# Reading a minibinder's interface with a Streptomyces recombinase domain

The target is a Streptomyces protein containing a resolvase/invertase-type recombinase catalytic domain. Its site combines loops, helical segments and a little strand, mixing arginines with small polar and nonpolar side chains.

Target sequence: MEPITERLPVNGPHVYGYLRRTSSKSRHAALADSLAEYCRQHELTLCGLFTEWGPVTEVRSPAFVGLLDVLALPDAYGVVLPARVHLGPKRIAVEREQQIAQTSARLIVVRSSHPRRGDTRPVDAGPHVRQRGGT

The 90-residue binder faces this site with a sheet.

Starting binder: SDPGEGEAEFHITVDGKTFLATIIYDDGEIDIILVNVDNPSEVYETKQLTEAMKEELIKYLKKNKEKIMDELGMLNDKQFQGLLAFIRAQ

Every structure and outcome here is computationally predicted, and no binding has been measured. Each design is compared with the working design, the best so far.

## 1. Positions 5 and 31

Problem: What happens on mutating binder glutamate 5 to aspartate and aspartate 31 to histidine?

Solution: The design ranks far worse. Originally, Glu5 on the first strand hydrogen-bonds to the target's Arg84 backbone, and Asp31 on the third to target Ser23. Shortening one and enlarging the other may disrupt these bonds, but the complex cannot be modelled reliably, and neither mutation is isolated.

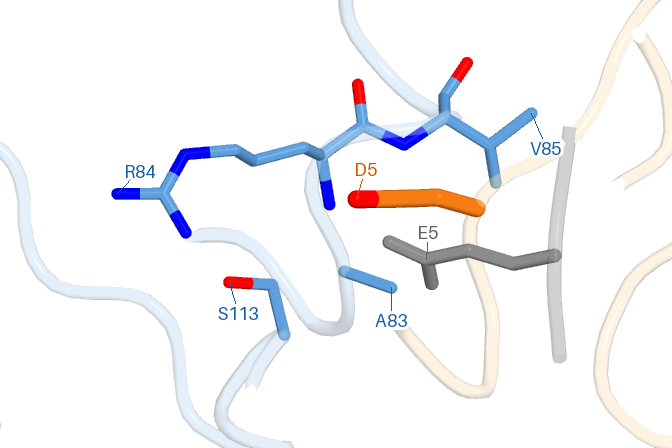
Glutamate 5 to aspartate, overlaid on the earlier pose near target Arg84 and Val85, with the old side chain gray, the new orange and target residues blue. Dashes in these pictures mark polar contacts in a single prediction; the description keeps to bonds found in a majority of the models.

## 2. Positions 5 and 7

Problem: What about glutamate 5 to arginine with glutamate 7 to leucine?

Solution: This pair ranks worse, and the binder's placement is uncertain. In the working design, Glu7 forms a salt bridge with target Arg20. Trading two acids for a base and a hydrocarbon plausibly suits this arginine-rich surface poorly.

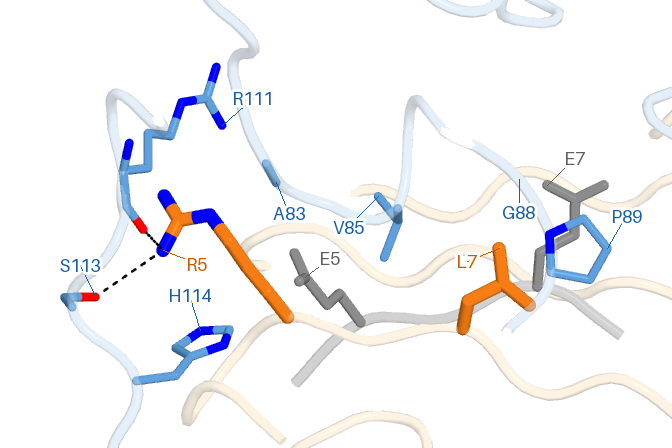
Glutamate 5 to arginine and glutamate 7 to leucine, near target Val85, Pro89 and Arg111.

## 3. Position 6

Problem: How does glycine 6 to methionine fare?

Solution: It ranks far worse. Gly6, on the first strand, only grazes target Val85. A long side chain might crowd the interface or disturb the binder's fold, but there is no dependable structure to tell us.

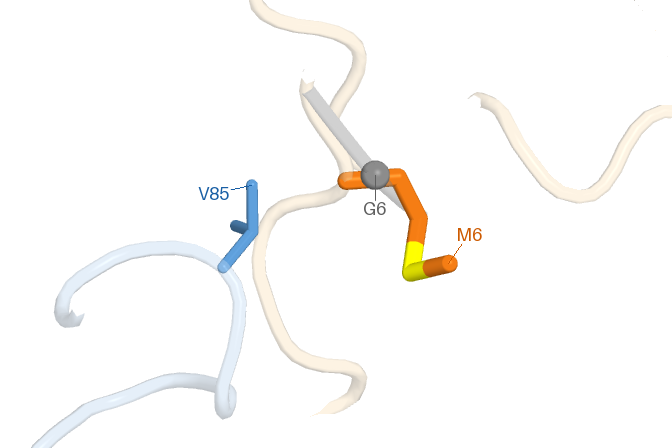
Glycine 6 to methionine, overlaid on the earlier pose beside target Val85.

## 4. Position 31

Problem: What follows from aspartate 31 to alanine?

Solution: The ranking is far worse, with no trustworthy placement. Asp31 rests against target Thr22 and hydrogen-bonds to both backbone and side chain of target Ser23. Alanine cannot supply that bonding, and the earlier histidine has a different shape, suggesting this loop favors a compact acceptor.

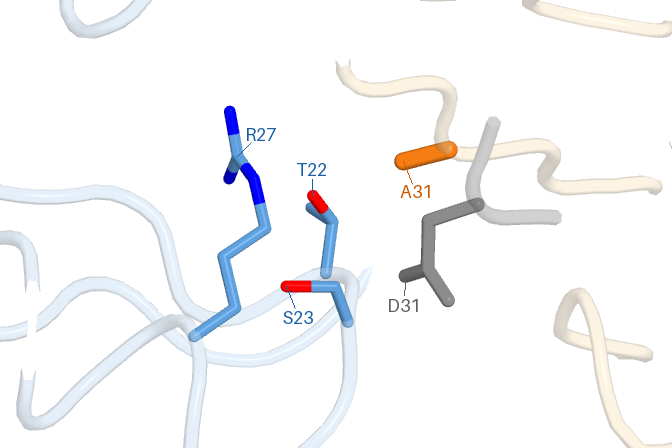
Aspartate 31 to alanine, near target Thr22, Ser23 and Arg27.

## 5. Position 45

Problem: Where does glutamate 45 to histidine rank?

Solution: Far worse than the working design. Glu45, on the fourth strand, lies against target Ser23, while histidine's contacts cannot be assigned. That modest contact does not explain so large a drop, though lost negative charge may contribute.

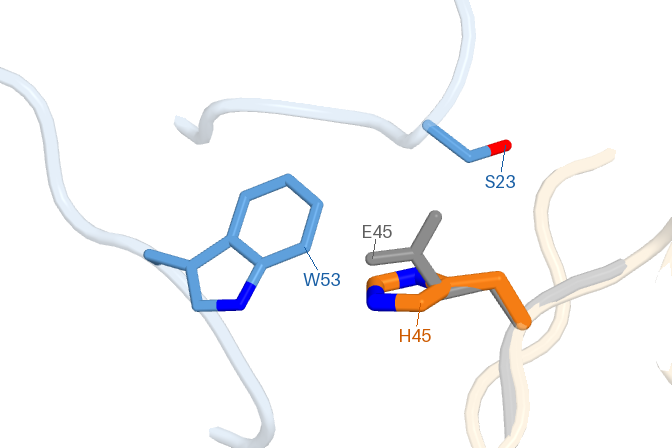
Glutamate 45 to histidine, overlaid on the earlier pose near target Ser23 and Trp53.

## 6. Position 22

Problem: What does binder threonine 22 to serine do?

Solution: It ranks better and enters the working design. On the second strand, threonine merely brushes target Arg20 and Pro55, and serine makes no lasting contact. The binder shifts, and its Glu7 leaves target Gly88. Removing a methyl group may let the sheet settle more comfortably.

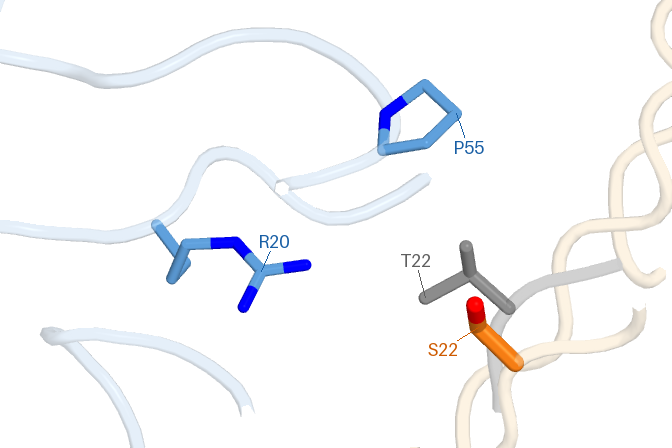
Threonine 22 to serine, near target Arg20 and Pro55.

## 7. Position 75

Problem: Does leucine 75 to proline change the ranking?

Solution: It stays about level, so leucine remains. Neither residue keeps contact with the target, and this binder loop apparently accommodates proline's restricted backbone.

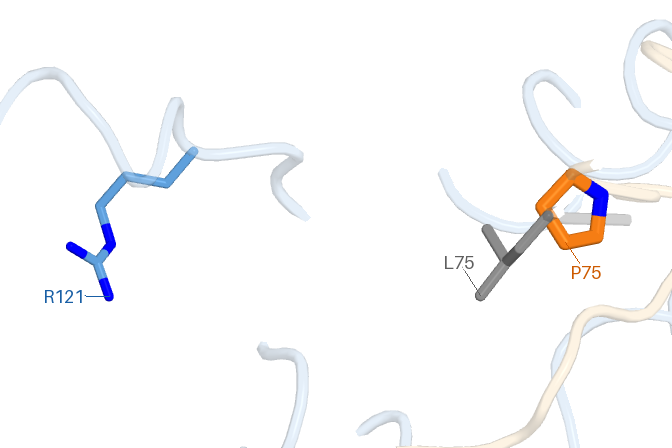
Leucine 75 to proline, with target Arg121.

## 8. Position 7

Problem: What would you expect from glutamate 7 to alanine?

Solution: The design ranks about the same and is set aside. Alanine still touches target Pro89 but loses the salt bridge to target Arg20. As the binder shifts, its Glu9 switches from target Arg91 to Arg20 and bonds to the target's Val56 backbone, which may compensate.

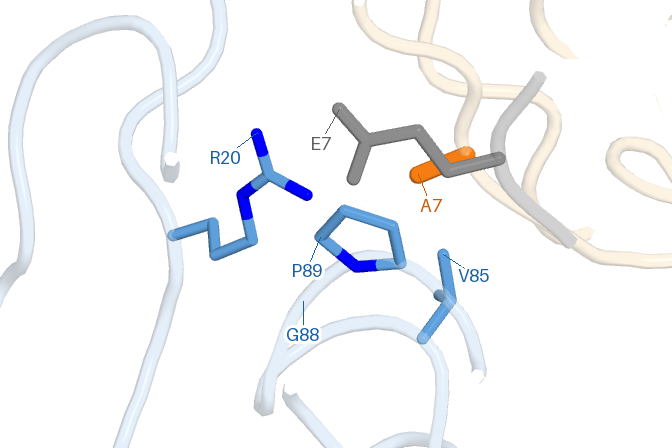
Glutamate 7 to alanine, near target Arg20 and Pro89.

## 9. Position 27

Problem: How does binder aspartate 27 to lysine compare?

Solution: It ranks far worse, and no convincing complex emerges. Asp27 sits in a loop, in light contact with target Arg27 and Arg111. Lysine probably brings charge repulsion, which can act without close packing.

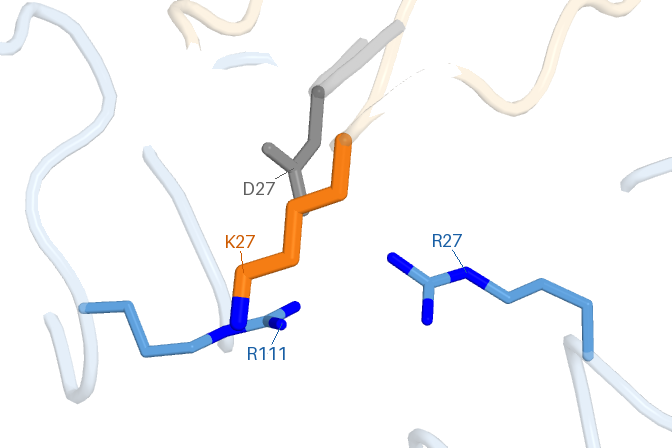
Aspartate 27 to lysine, near target Arg27 and Arg111.

## 10. Positions 9 and 29

Problem: What comes of glutamate 9 to glutamine plus glutamate 29 to tyrosine?

Solution: Together they rank far better, and both carry forward. On the first strand, Gln9 exchanges glutamate's contacts with target Pro89 and Arg91 for a hydrogen bond to the target's Val56 backbone. On the third, Tyr29 keeps contact with target Arg27 and also reaches target Thr22.

Binder Leu20 and Ser22 now meet target Pro55, while binder Asp26 loses hydrogen bonds to target Arg27 and His86. An amide can donate hydrogen bonds and a ring offers packing surface, but this comparison cannot divide the credit.

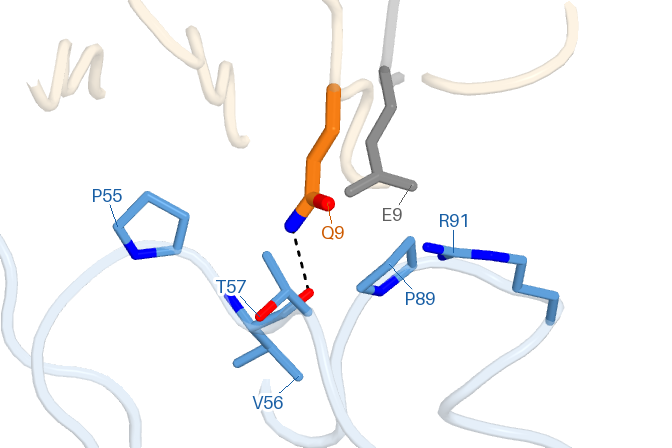
Glutamate 9 to glutamine, near target Val56, Pro89 and Arg91.

## 11. Position 2

Problem: What is the effect of aspartate 2 to glycine?

Solution: The ranking hardly moves, and aspartate stays. Glycine gives up a salt bridge to target Arg111, suggesting that this pairing, from a loop near the binder's end, contributes little.

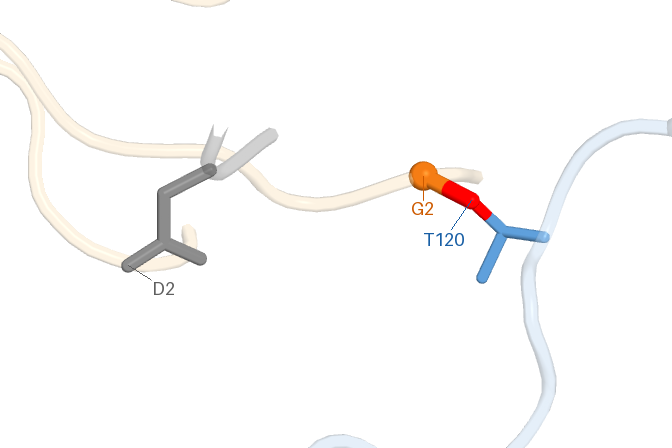
Aspartate 2 to glycine, with the earlier binder overlaid on the new pose and target Thr120 shown.

## 12. Position 22

Problem: Where does serine 22 to alanine lead?

Solution: To a better ranking and a new working design. Alanine sits against target Pro55, as serine does. Binder Glu7 gains a hydrogen bond to the target's Val56 backbone, and binder Asp26 recovers its bonds to target Arg27 and His86. The progression from threonine through serine to alanine suggests that a small, nonpolar group best suits the proline ring.

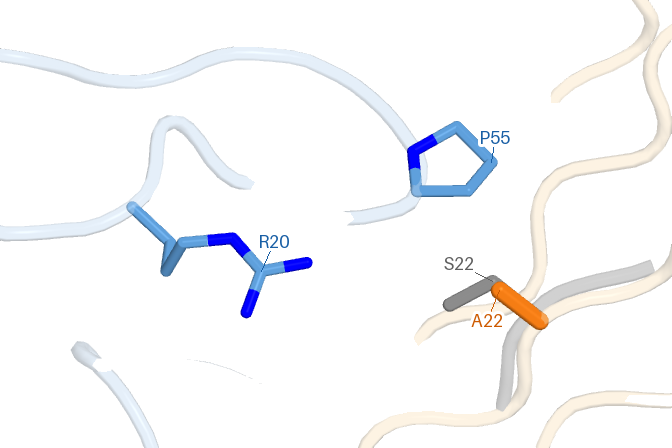
Serine 22 to alanine, near target Arg20 and Pro55.

## 13. Positions 26 and 43

Problem: How do aspartate 26 to tryptophan and valine 43 to lysine fare together?

Solution: They rank worse. Asp26, on the second strand, forms salt bridges with target Arg27 and Arg111 and a hydrogen bond with target His86. Tryptophan instead lies against target Leu31, Pro82, Ala83 and Val85, and the binder shifts. Lys43 retains valine's contact with target Trp53. The lost polar bonds are a possible cause, though the mutations are not separated here.

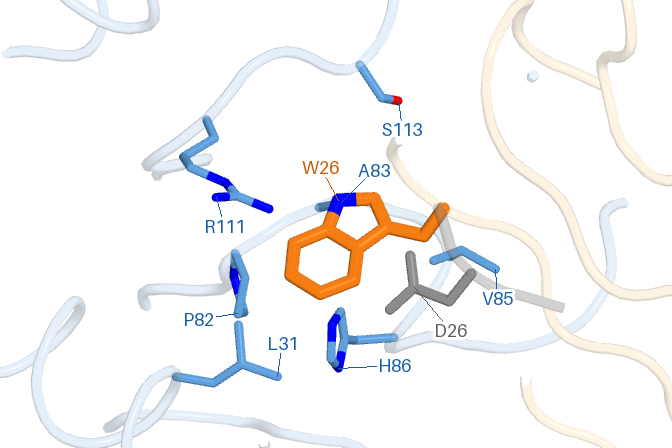
Aspartate 26 to tryptophan, near target Leu31, Pro82, His86 and Arg111.

## 14. Positions 29 and 33

Problem: What about tyrosine 29 to glutamate with isoleucine 33 to phenylalanine?

Solution: The result is roughly a tie, and neither is kept. Glu29 holds target Arg27 but loses tyrosine's contacts with target Thr22 and Ser24. Along the same strand, Phe33 covers target Gly54 and Pro55, like isoleucine, and adds Trp53. The effects could cancel, or both could be small.

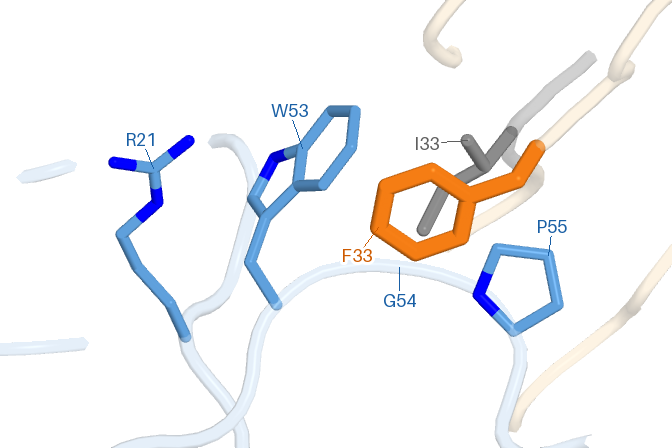
Isoleucine 33 to phenylalanine, near target Trp53, Gly54 and Pro55.

## 15. Position 29

Problem: What does tyrosine 29 to glutamate do alone?

Solution: It ranks about the same, so Tyr29 remains. Losing tyrosine's extra packing and its hydrogen bond to the target's Ser24 backbone costs little. This suggests that Phe33 is also near neutral, and that Gln9 matters more in design 10, although position 22 has since changed.

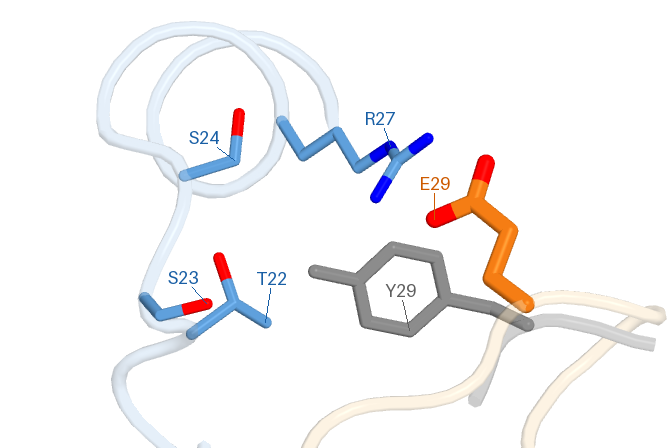
Tyrosine 29 to glutamate, near target Thr22, Ser24 and Arg27.

## 16. Position 26

Problem: And aspartate 26 to tryptophan by itself?

Solution: It ranks worse, even without Lys43. The ring touches target Leu31, Pro82, Ala83, Val85 and His86, but aspartate's salt bridges and hydrogen bonds disappear. The binder moves, and its Tyr29 leaves target Ser24. Broader packing seems a poor substitute for matched charges here.

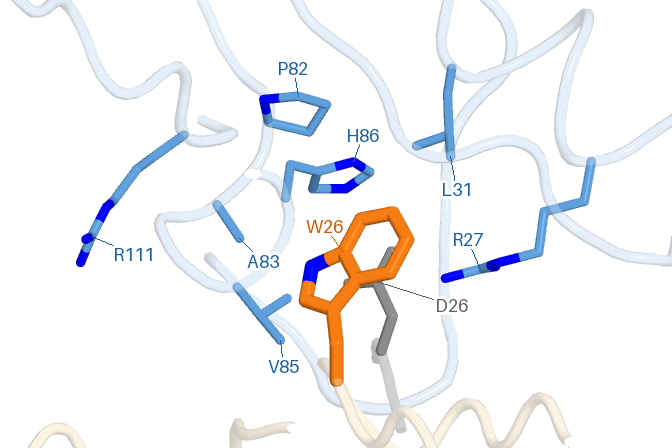
Aspartate 26 to tryptophan, near target Arg27, Val85, His86 and Arg111.

## 17. Position 35

Problem: How does valine 35 to arginine rank?

Solution: About level, so valine stays. Either third-strand residue touches target Pro55, arginine perhaps through its hydrocarbon stem. Binder Glu7 loses its bond to the target's Val56 backbone without evident cost.

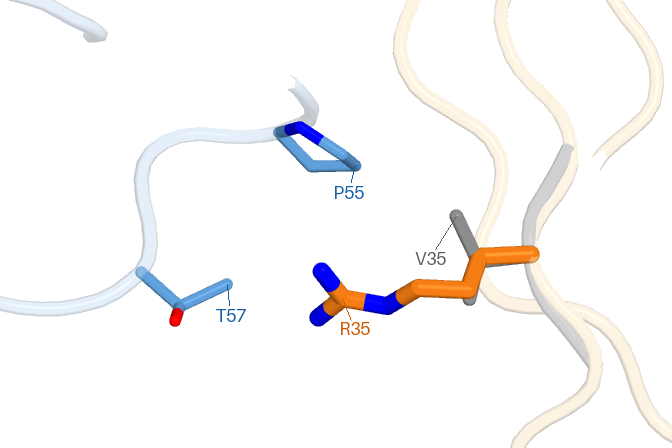
Valine 35 to arginine, with the earlier binder overlaid on the new pose near target Pro55 and Thr57.

## What the target wants

Design 12 is the overall best, ranking far better than the start, with a confidently predicted interface. It carries glutamate 9 to glutamine, threonine 22 to alanine and glutamate 29 to tyrosine.

Final binder: SDPGEGEAQFHITVDGKTFLAAIIYDDGYIDIILVNVDNPSEVYETKQLTEAMKEELIKYLKKNKEKIMDELGMLNDKQFQGLLAFIRAQ

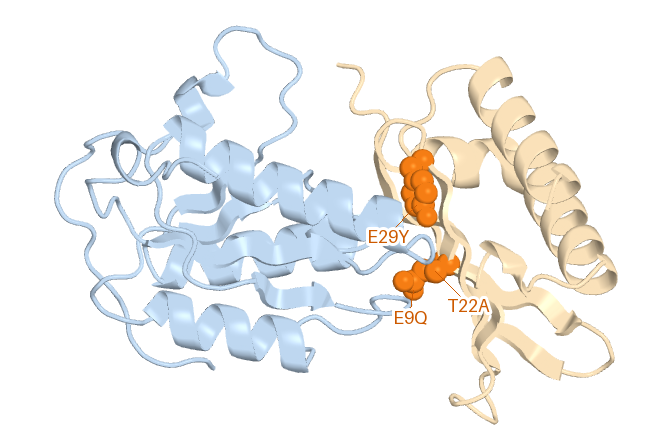
The final complex, with the target pale blue, the binder pale orange and side chains that differ from the start as orange spheres.

The predictions favor an acidic binder face. Asp26 and Asp27 pair with target Arg111, Asp26 also with target Arg27, and Glu45 with target Arg21, while Asp31 hydrogen-bonds to target Ser23. Glu5 reaches the target backbone at Arg84 and Val85, though its contribution is never isolated.

Around target Pro55 and Val56, they favor a small nonpolar residue at binder position 22 and probably a neutral amide at 9, with binder Leu20, Ile33 and Val35 supplying the surrounding packing. Binder positions 2, 7, 29, 33, 35 and 75 each tolerate at least one alternative.

The predictions disfavor bulk at binder position 6, positive charge at 27, and tryptophan, alanine and histidine in place of the acids at 26, 31 and 45, respectively.